The starting design was a 78-residue minibinder of three helices, modelled against a polysaccharide biosynthesis protein from Bacillota.

Target sequence: MKLRKPKVCLVSSTGGHFTQLTILSKELKDSCEVCIVTEKTKILEKSNNIDYYLYQFNRKKVASLLILIKNILKSFKIVLKEKPKYIISTGAGSTVPLILLGKIYGSKVIYIESFAKRKSPTLTGKLLYKVVDRFYVQWPDMLEIFPKAEYKGAIY

Starting design: QAKFRPGYSLLTNAILNIIEAGEKAEPVSFELAAAVFREFLFSDDDDNEEIKTPEYRALAQKADEEFKKPLKILLKLR

The two are predicted to dock like this:
């Protein structure tokens, strides 16, 4: 039966990561049932275009343990409620709990390393490279760092 | 069978081909996921390093402007 579009969860941190996520979302909506997840900002609050919000996360702040727990709980809710077949991330650190929980629950994860990283990796990229199903880089030189990654141009 | 869809980027075509192939996810043990998560939390590296440099911010802004040109053209035709 070919009547049902696969559920795809698109997740990113804010800023340029989210800009690229929206470009990708527009191209995927024709073929996929898309769920969009990103960090909460004042500009995006109550947007009809965002399905779930994560809290902005900074590992160096005292309050980050509470925010980390909130993001783990939110990510767990998203995985159980949406049951996405695919999770696609444009980076960075705030996407880590959702990606790991999704992998545990059987989602195929496609990770796209930051556009800003032309010759060096993000921490998130280095760590997730070990566990994601497909890893894309947006600059050809990044294949030297991530030999198992694929280069198919930039999202832009 | 790989498919090319005109009007979509090469990256989007690759992603759609993965989805249409229906390949199973490779399982990850809880132990491996927990180890990766611990390393993420306690690493000395900082993902926000890319946001801190003026050169990086200028590059990202230039890329946003360059890739948004077709949309700006369409809005001007209005």

Binder helix 1 lay across target Ile110, Ile112 and Tyr136, and the loop before it hydrogen-bonded to target Glu27 and Asp30. Helix 2 covered a hydrophobic patch around target Val96, Leu100 and Leu127, while helix 3 made little contact. All structures and binding effects described here were computed and would need testing by experiment.

## Candidate 1

Changing binder Leu59 to Met had no appreciable effect on predicted binding. In helix 3, leucine had lacked a stable partner, whereas methionine reached target Ala116, apparently to little benefit. The starting design remained the running best.

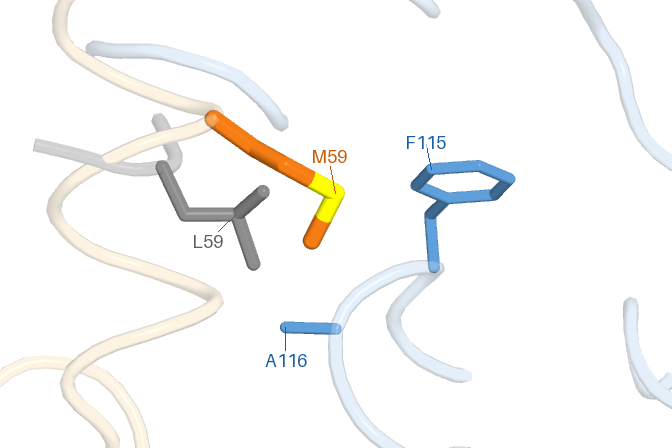
Leu59 to Met near target Phe115 and Ala116, with the old side chain gray (overlaid on the new pose), the new one orange and target residues blue. The close-ups each come from a single predicted structure, whose polar contacts are dashed; a bond that most other predictions lack is treated as absent in the text.

## Candidate 2

Substituting binder Ala25 to Val was predicted to lower binding. Alanine, in the loop after helix 1, had rested on target Lys108, and valine also reached Gly106 and Ser107. However, binder Asp47 lost a hydrogen bond to target Thr124, so the extra bulk may have disturbed the fit elsewhere.

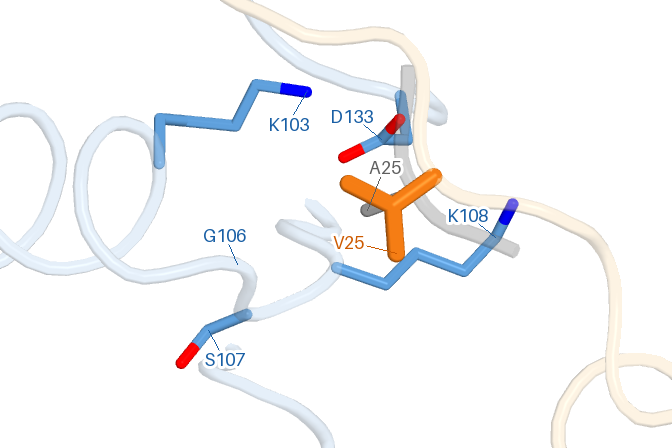
Ala25 to Val beside target Gly106, Ser107 and Lys108.

## Candidate 3

Carrying Ala58 to Lys, the binder was expected to attach about as firmly as before. Neither residue at this helix 3 position engaged the target consistently, which probably left the added charge without a role. Alanine was retained.

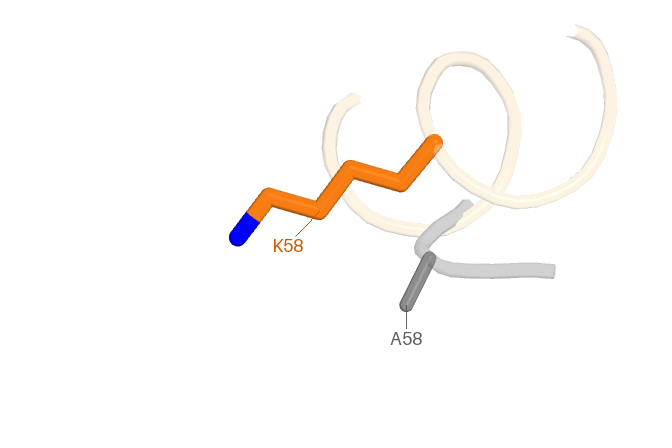
Ala58 to Lys, overlaid on the new pose, with no target residue near enough to draw.

## Candidate 4

The binder variant with Tyr8 to Lys and Lys24 to Pro was predicted to bind more tightly than the running best. Tyrosine had leaned on target Glu27 and hydrogen-bonded to Asp30; lysine bonded to the Glu27 backbone and formed a salt bridge with Asp30. Binder position 24 only grazed target Lys108 either way, though neighbouring binder Glu23 lost its salt bridges. A positive charge plausibly suited the acidic patch, and proline may have stiffened its loop, but their effects were not separated. Both were carried forward.

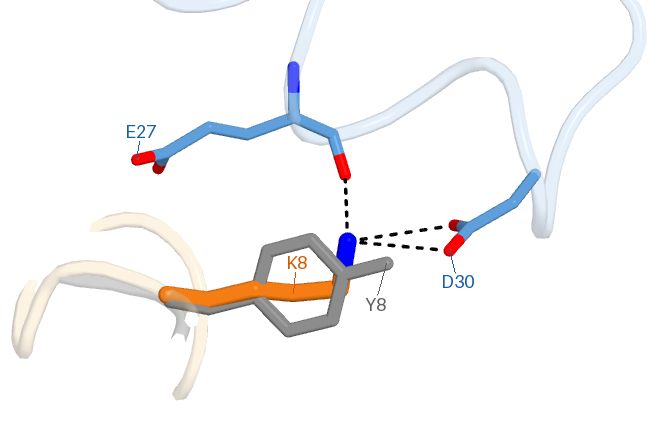
Tyr8 to Lys beside target Glu27 and Asp30.

## Candidate 5

In the modelled complex, the binder with Leu71 to Trp bound less favorably than the running best. Leucine in helix 3 had sat against target Ile104, whereas tryptophan met target Thr19 in a shifted pose. The large ring probably did not fit the original site.

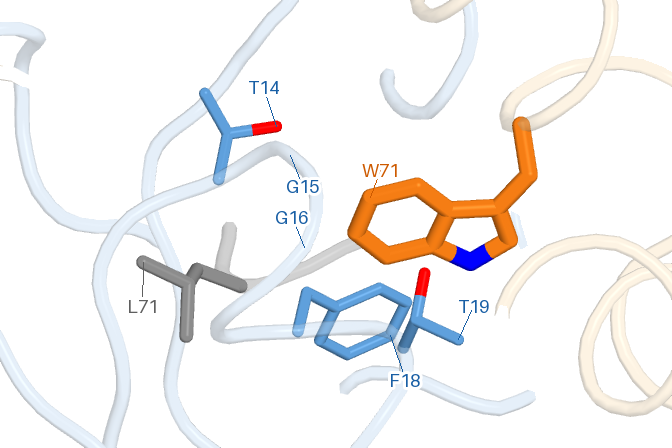
Leu71 to Trp, overlaid on the new pose, near target Phe18 and Thr19.

## Candidate 6

With binder Leu10 to Pro and Glu66 to Leu, computed affinity declined relative to the running best. Proline kept little of leucine's packing against target Lys152 and, lacking a backbone amide hydrogen, may have unsettled helix 1. In helix 3, position 66 lost its faint contact with target Ile69 and Ile72. The pair was not kept.

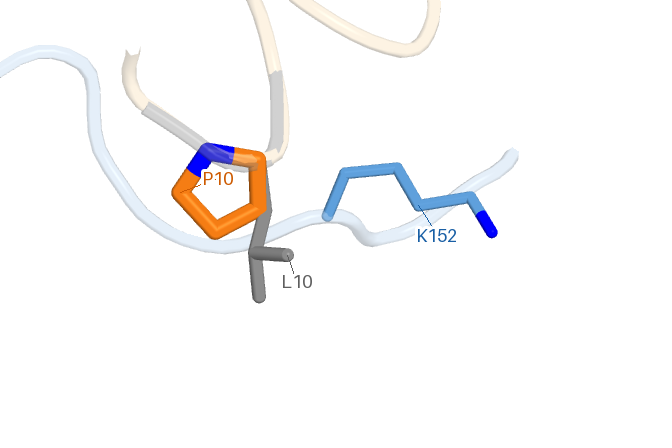
Leu10 to Pro beside target Lys152.

## Candidate 7

Binder Glu66 to Leu alone improved predicted binding. Glutamate had merely brushed target Ile69 and Ile72, but leucine settled against Ile69, probably a better match for that nonpolar surface. Along helix 3, binder Leu59 and Leu75 gained contacts with target Leu66 and Ile104, respectively. This candidate became the running best and implicated the proline in the preceding decline.

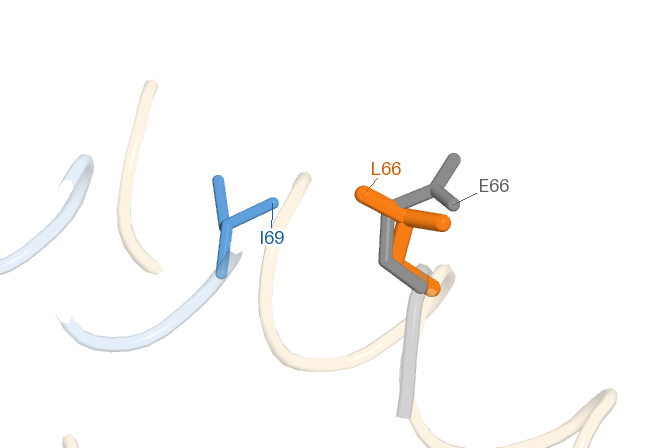
Glu66 to Leu beside target Ile69.

## Candidate 8

Introducing Glu23 to Asp and Glu26 to Gln into the binder was predicted to lower binding sharply. Both loop positions kept their backbone hydrogen bonds, the first to target Lys108 and the second to Lys103 and Asp133. The pose shifted and binder Val28 left target Ile104, but the local contacts did not explain the loss.

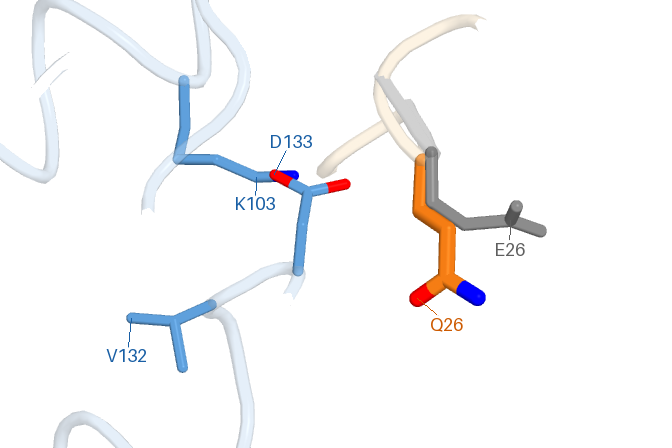
Glu26 to Gln beside target Lys103, Val132 and Asp133.

## Candidate 9

Carrying Ile18 to Met and Ala33 to Glu, the binder was expected to attach far less firmly. In helix 1, methionine kept target Ile110 and Arg134 but traded Tyr136 for Tyr86. In helix 2, alanine had skimmed target Leu100, whereas glutamate formed a salt bridge with Lys130. The pose moved and helix 1 lost packing against target Lys152; either substitution could have been responsible.

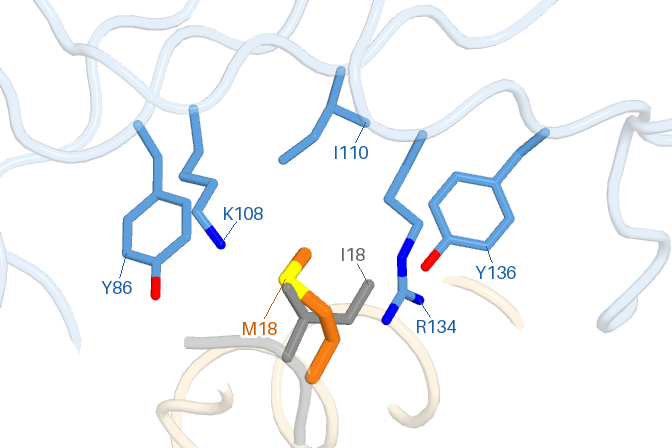
Ile18 to Met among target Tyr86, Ile110, Arg134 and Tyr136.

## Candidate 10

The binder's Lys8 to Ser variant was predicted to bind much less tightly than the running best. Serine hydrogen-bonded to target Glu27 but could not replace the salt bridge to Asp30. The pose shifted, and binder Ser9 and Thr12 lost their hydrogen bonds to target Glu27, suggesting that lysine had anchored a wider polar network.

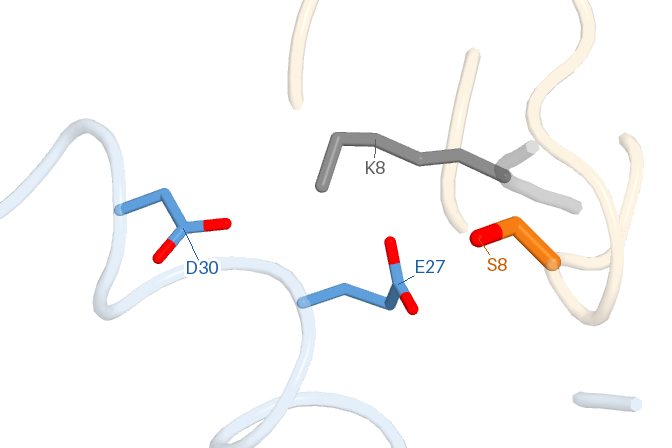
Lys8 to Ser beside target Glu27 and Asp30.

## Candidate 11

As modelled, the binder with Lys8 to Glu and Leu59 to Thr bound less favorably than the running best. Glutamate lay against target Glu27 without the Asp30 salt bridge, putting a negative charge by an acidic patch. Threonine kept leucine's contacts with target Leu65 and Leu66 and added Val62. Position 8 was the likelier cause, although charge alone did not explain why serine there had fared worse.

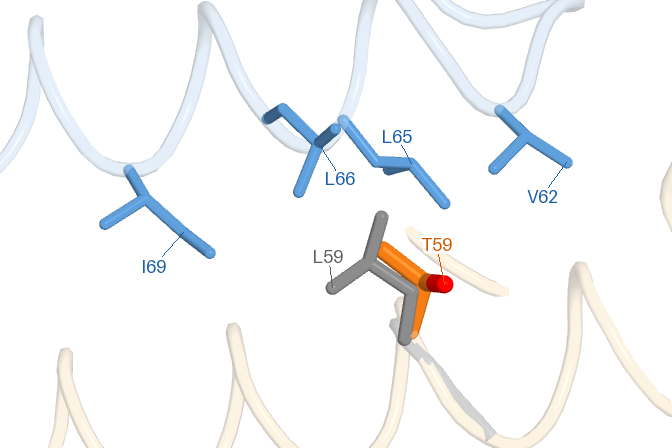
Leu59 to Thr among target Val62, Leu65, Leu66 and Ile69.

## Candidate 12

With binder Val36 to Phe, computed affinity fell far below that of the running best. Valine in helix 2 had fitted against target Leu100 and Leu127, and phenylalanine also reached Val96 and Leu128. Yet the pose changed and binder Val28 left target Ile104 and Val131, as if the ring had wedged the neighbouring loop away.

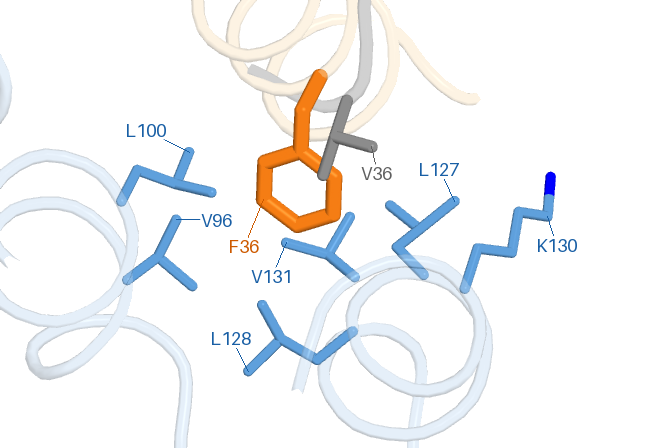
Val36 to Phe among target Val96, Leu100, Leu127 and Leu128.

## Candidate 13

Binder Ile18 to Val with Asp44 to Lys greatly weakened predicted binding. The shorter valine touched target Lys108 and Arg134 but no longer reached Ile110 or Tyr136. Binder loop position 44 had no lasting partner in either form. Lost hydrophobic packing was a plausible cause, though the charge reversal could not be excluded.

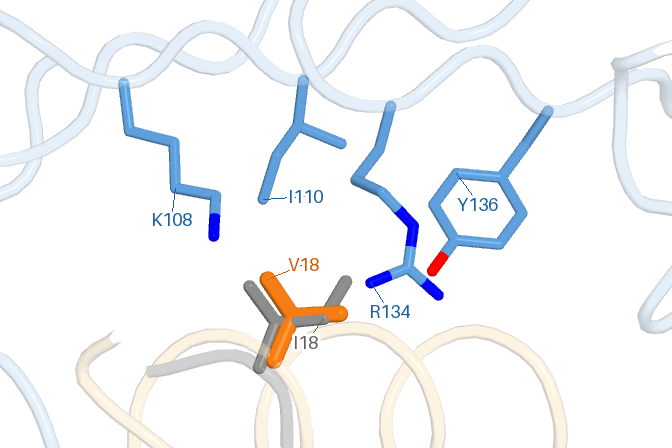
Ile18 to Val among target Lys108, Ile110, Arg134 and Tyr136.

## Candidate 14

Introducing Leu41 to Val and Arg78 to His into the binder was predicted to reduce binding severely. At the end of helix 2, leucine had lightly touched target Arg59, Leu65 and Leu68, while valine bonded to Arg59 through its backbone. At the binder's C terminus, histidine retained little of arginine's packing against target Tyr105. That loss, or valine's low helix propensity, may have contributed.

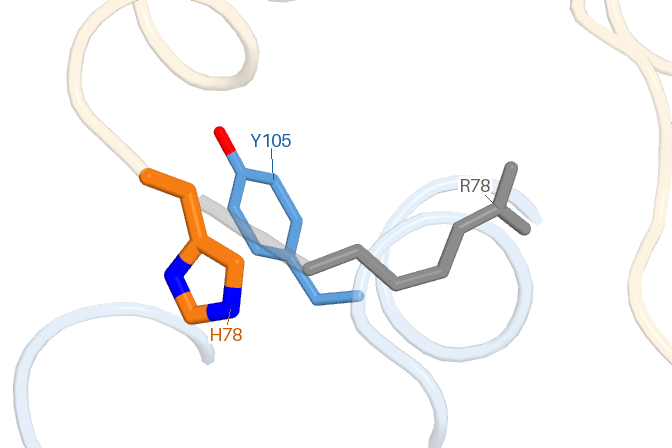
Arg78 to His, overlaid on the new pose, near target Tyr105.

## Candidate 15

Carrying Glu23 to Lys, the binder was expected to hold the target much less firmly. The loop's backbone hydrogen bond to target Lys108 survived, but helices 2 and 3 lost some contacts. Repulsion from target Lys108 and Arg134 was possible, although the earlier pair containing Asp23 had kept the negative charge and also fared badly.

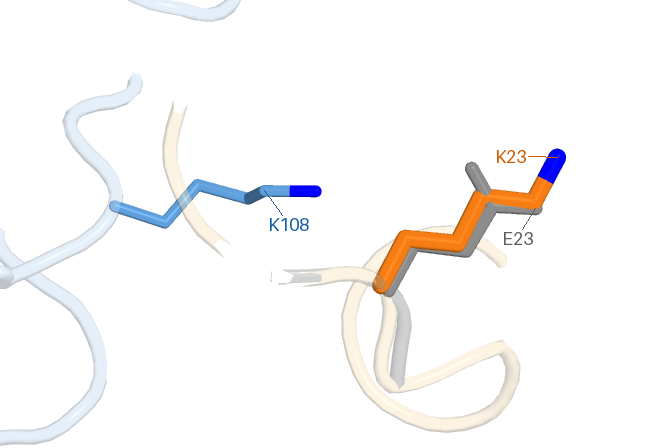
Glu23 to Lys beside target Lys108.

## Candidate 16

In the computed complex, the binder with Ser43 to Tyr bound about as favorably as the running best. Serine, in the loop after helix 2, had touched target Leu123 and made a backbone hydrogen bond to Arg59; tyrosine's backbone bonded to target Lys60 instead. The exchange appeared roughly even, and serine stayed.

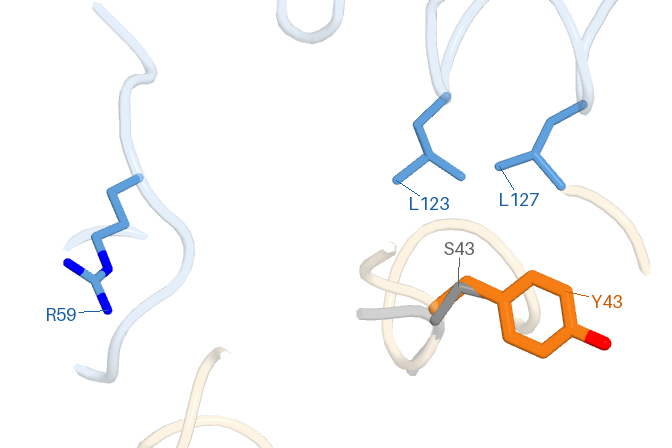
Ser43 to Tyr near target Arg59, Leu123 and Leu127.

## Candidate 17

The binder variant with Lys8 to Ser and Arg78 to Ile was predicted to bind far less tightly than the running best. Serine again gave up the salt bridge to target Asp30 and scarcely reached Glu27. Isoleucine replaced packing against target Tyr105 with a backbone hydrogen bond and met Phe76 and Leu101. These contacts apparently could not offset a serine already damaging on its own.

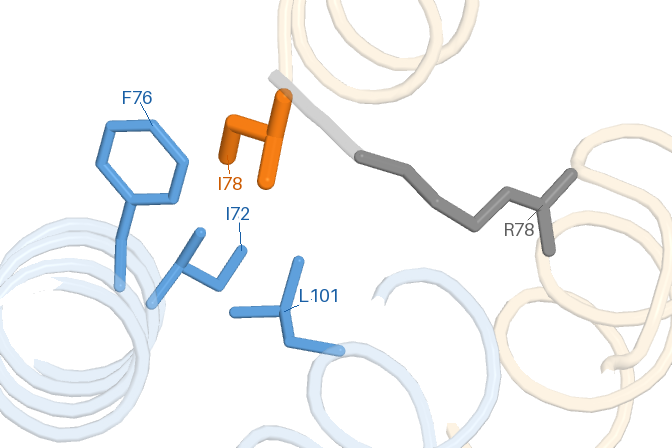
Arg78 to Ile, overlaid on the new pose, near target Ile72, Phe76 and Leu101.

## Candidate 18

With binder Leu75 to Ile, computed affinity dropped steeply relative to the running best. Leucine near the end of helix 3 had rested on target Ile104, whereas isoleucine found no stable contact, and binder Asn48 lost its hold on target Lys60. Since the two side chains are isomers, branching next to the backbone probably spoiled the fit.

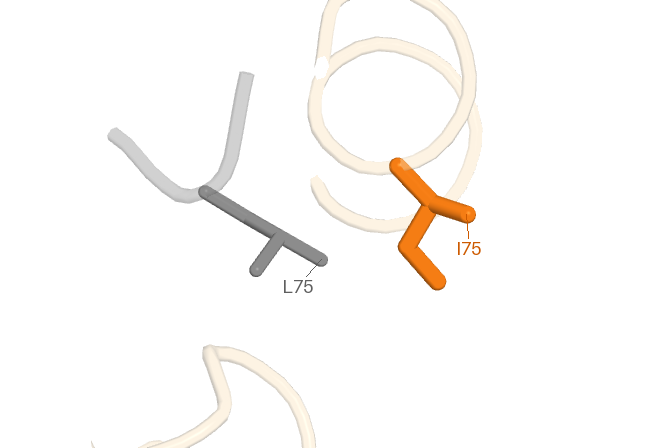
Leu75 to Ile, overlaid on the new pose, with no target residue near enough to draw.

## The final design and the target's preferences

Candidate 7 was the best overall, carrying Tyr8 to Lys, Lys24 to Pro and Glu66 to Leu. Its predicted binding was far better than that of the starting design, and its interface was modelled with confidence.

Final design: QAKFRPGKSLLTNAILNIIEAGEPAEPVSFELAAAVFREFLFSDDDDNEEIKTPEYRALAQKADELFKKPLKILLKLR

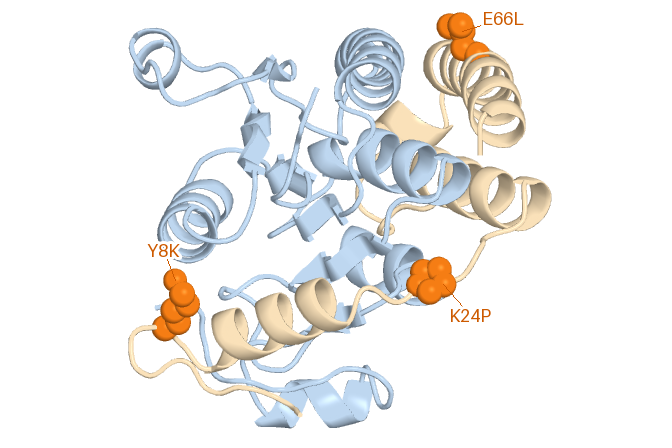
The final complex, with the target pale blue, the binder pale orange and side chains that differ from the start as orange spheres.

The predictions favored a broad hydrophobic interface with a polar anchor at its edge. Binder Leu11, Ile15 and Ile18 covered the target strands around Ile110, Ile112 and Tyr136, while binder Val36, Phe37 and Phe40 filled the patch around target Leu100 and Leu127. In helix 3, binder Leu66, Phe67, Leu71, Leu74 and Leu75 lined the target helices bearing Ile69, Phe76 and Ile104. Lysine did best at binder position 8, facing target Glu27 and Asp30, and leucine outperformed glutamate at binder position 66.

Shape appeared to matter as much as hydrophobicity. On the binder, the predictions favored small residues at 25 and 36, leucine at 71 and 75 and, on evidence from paired substitutions only, isoleucine at 18. Positions 43, 58 and 59 each tolerated a substitution without benefit. The computed results argued against proline at 10, serine at 8, lysine at 23, and large aromatic rings at 36 or 71, even where a bigger side chain touched more of the target.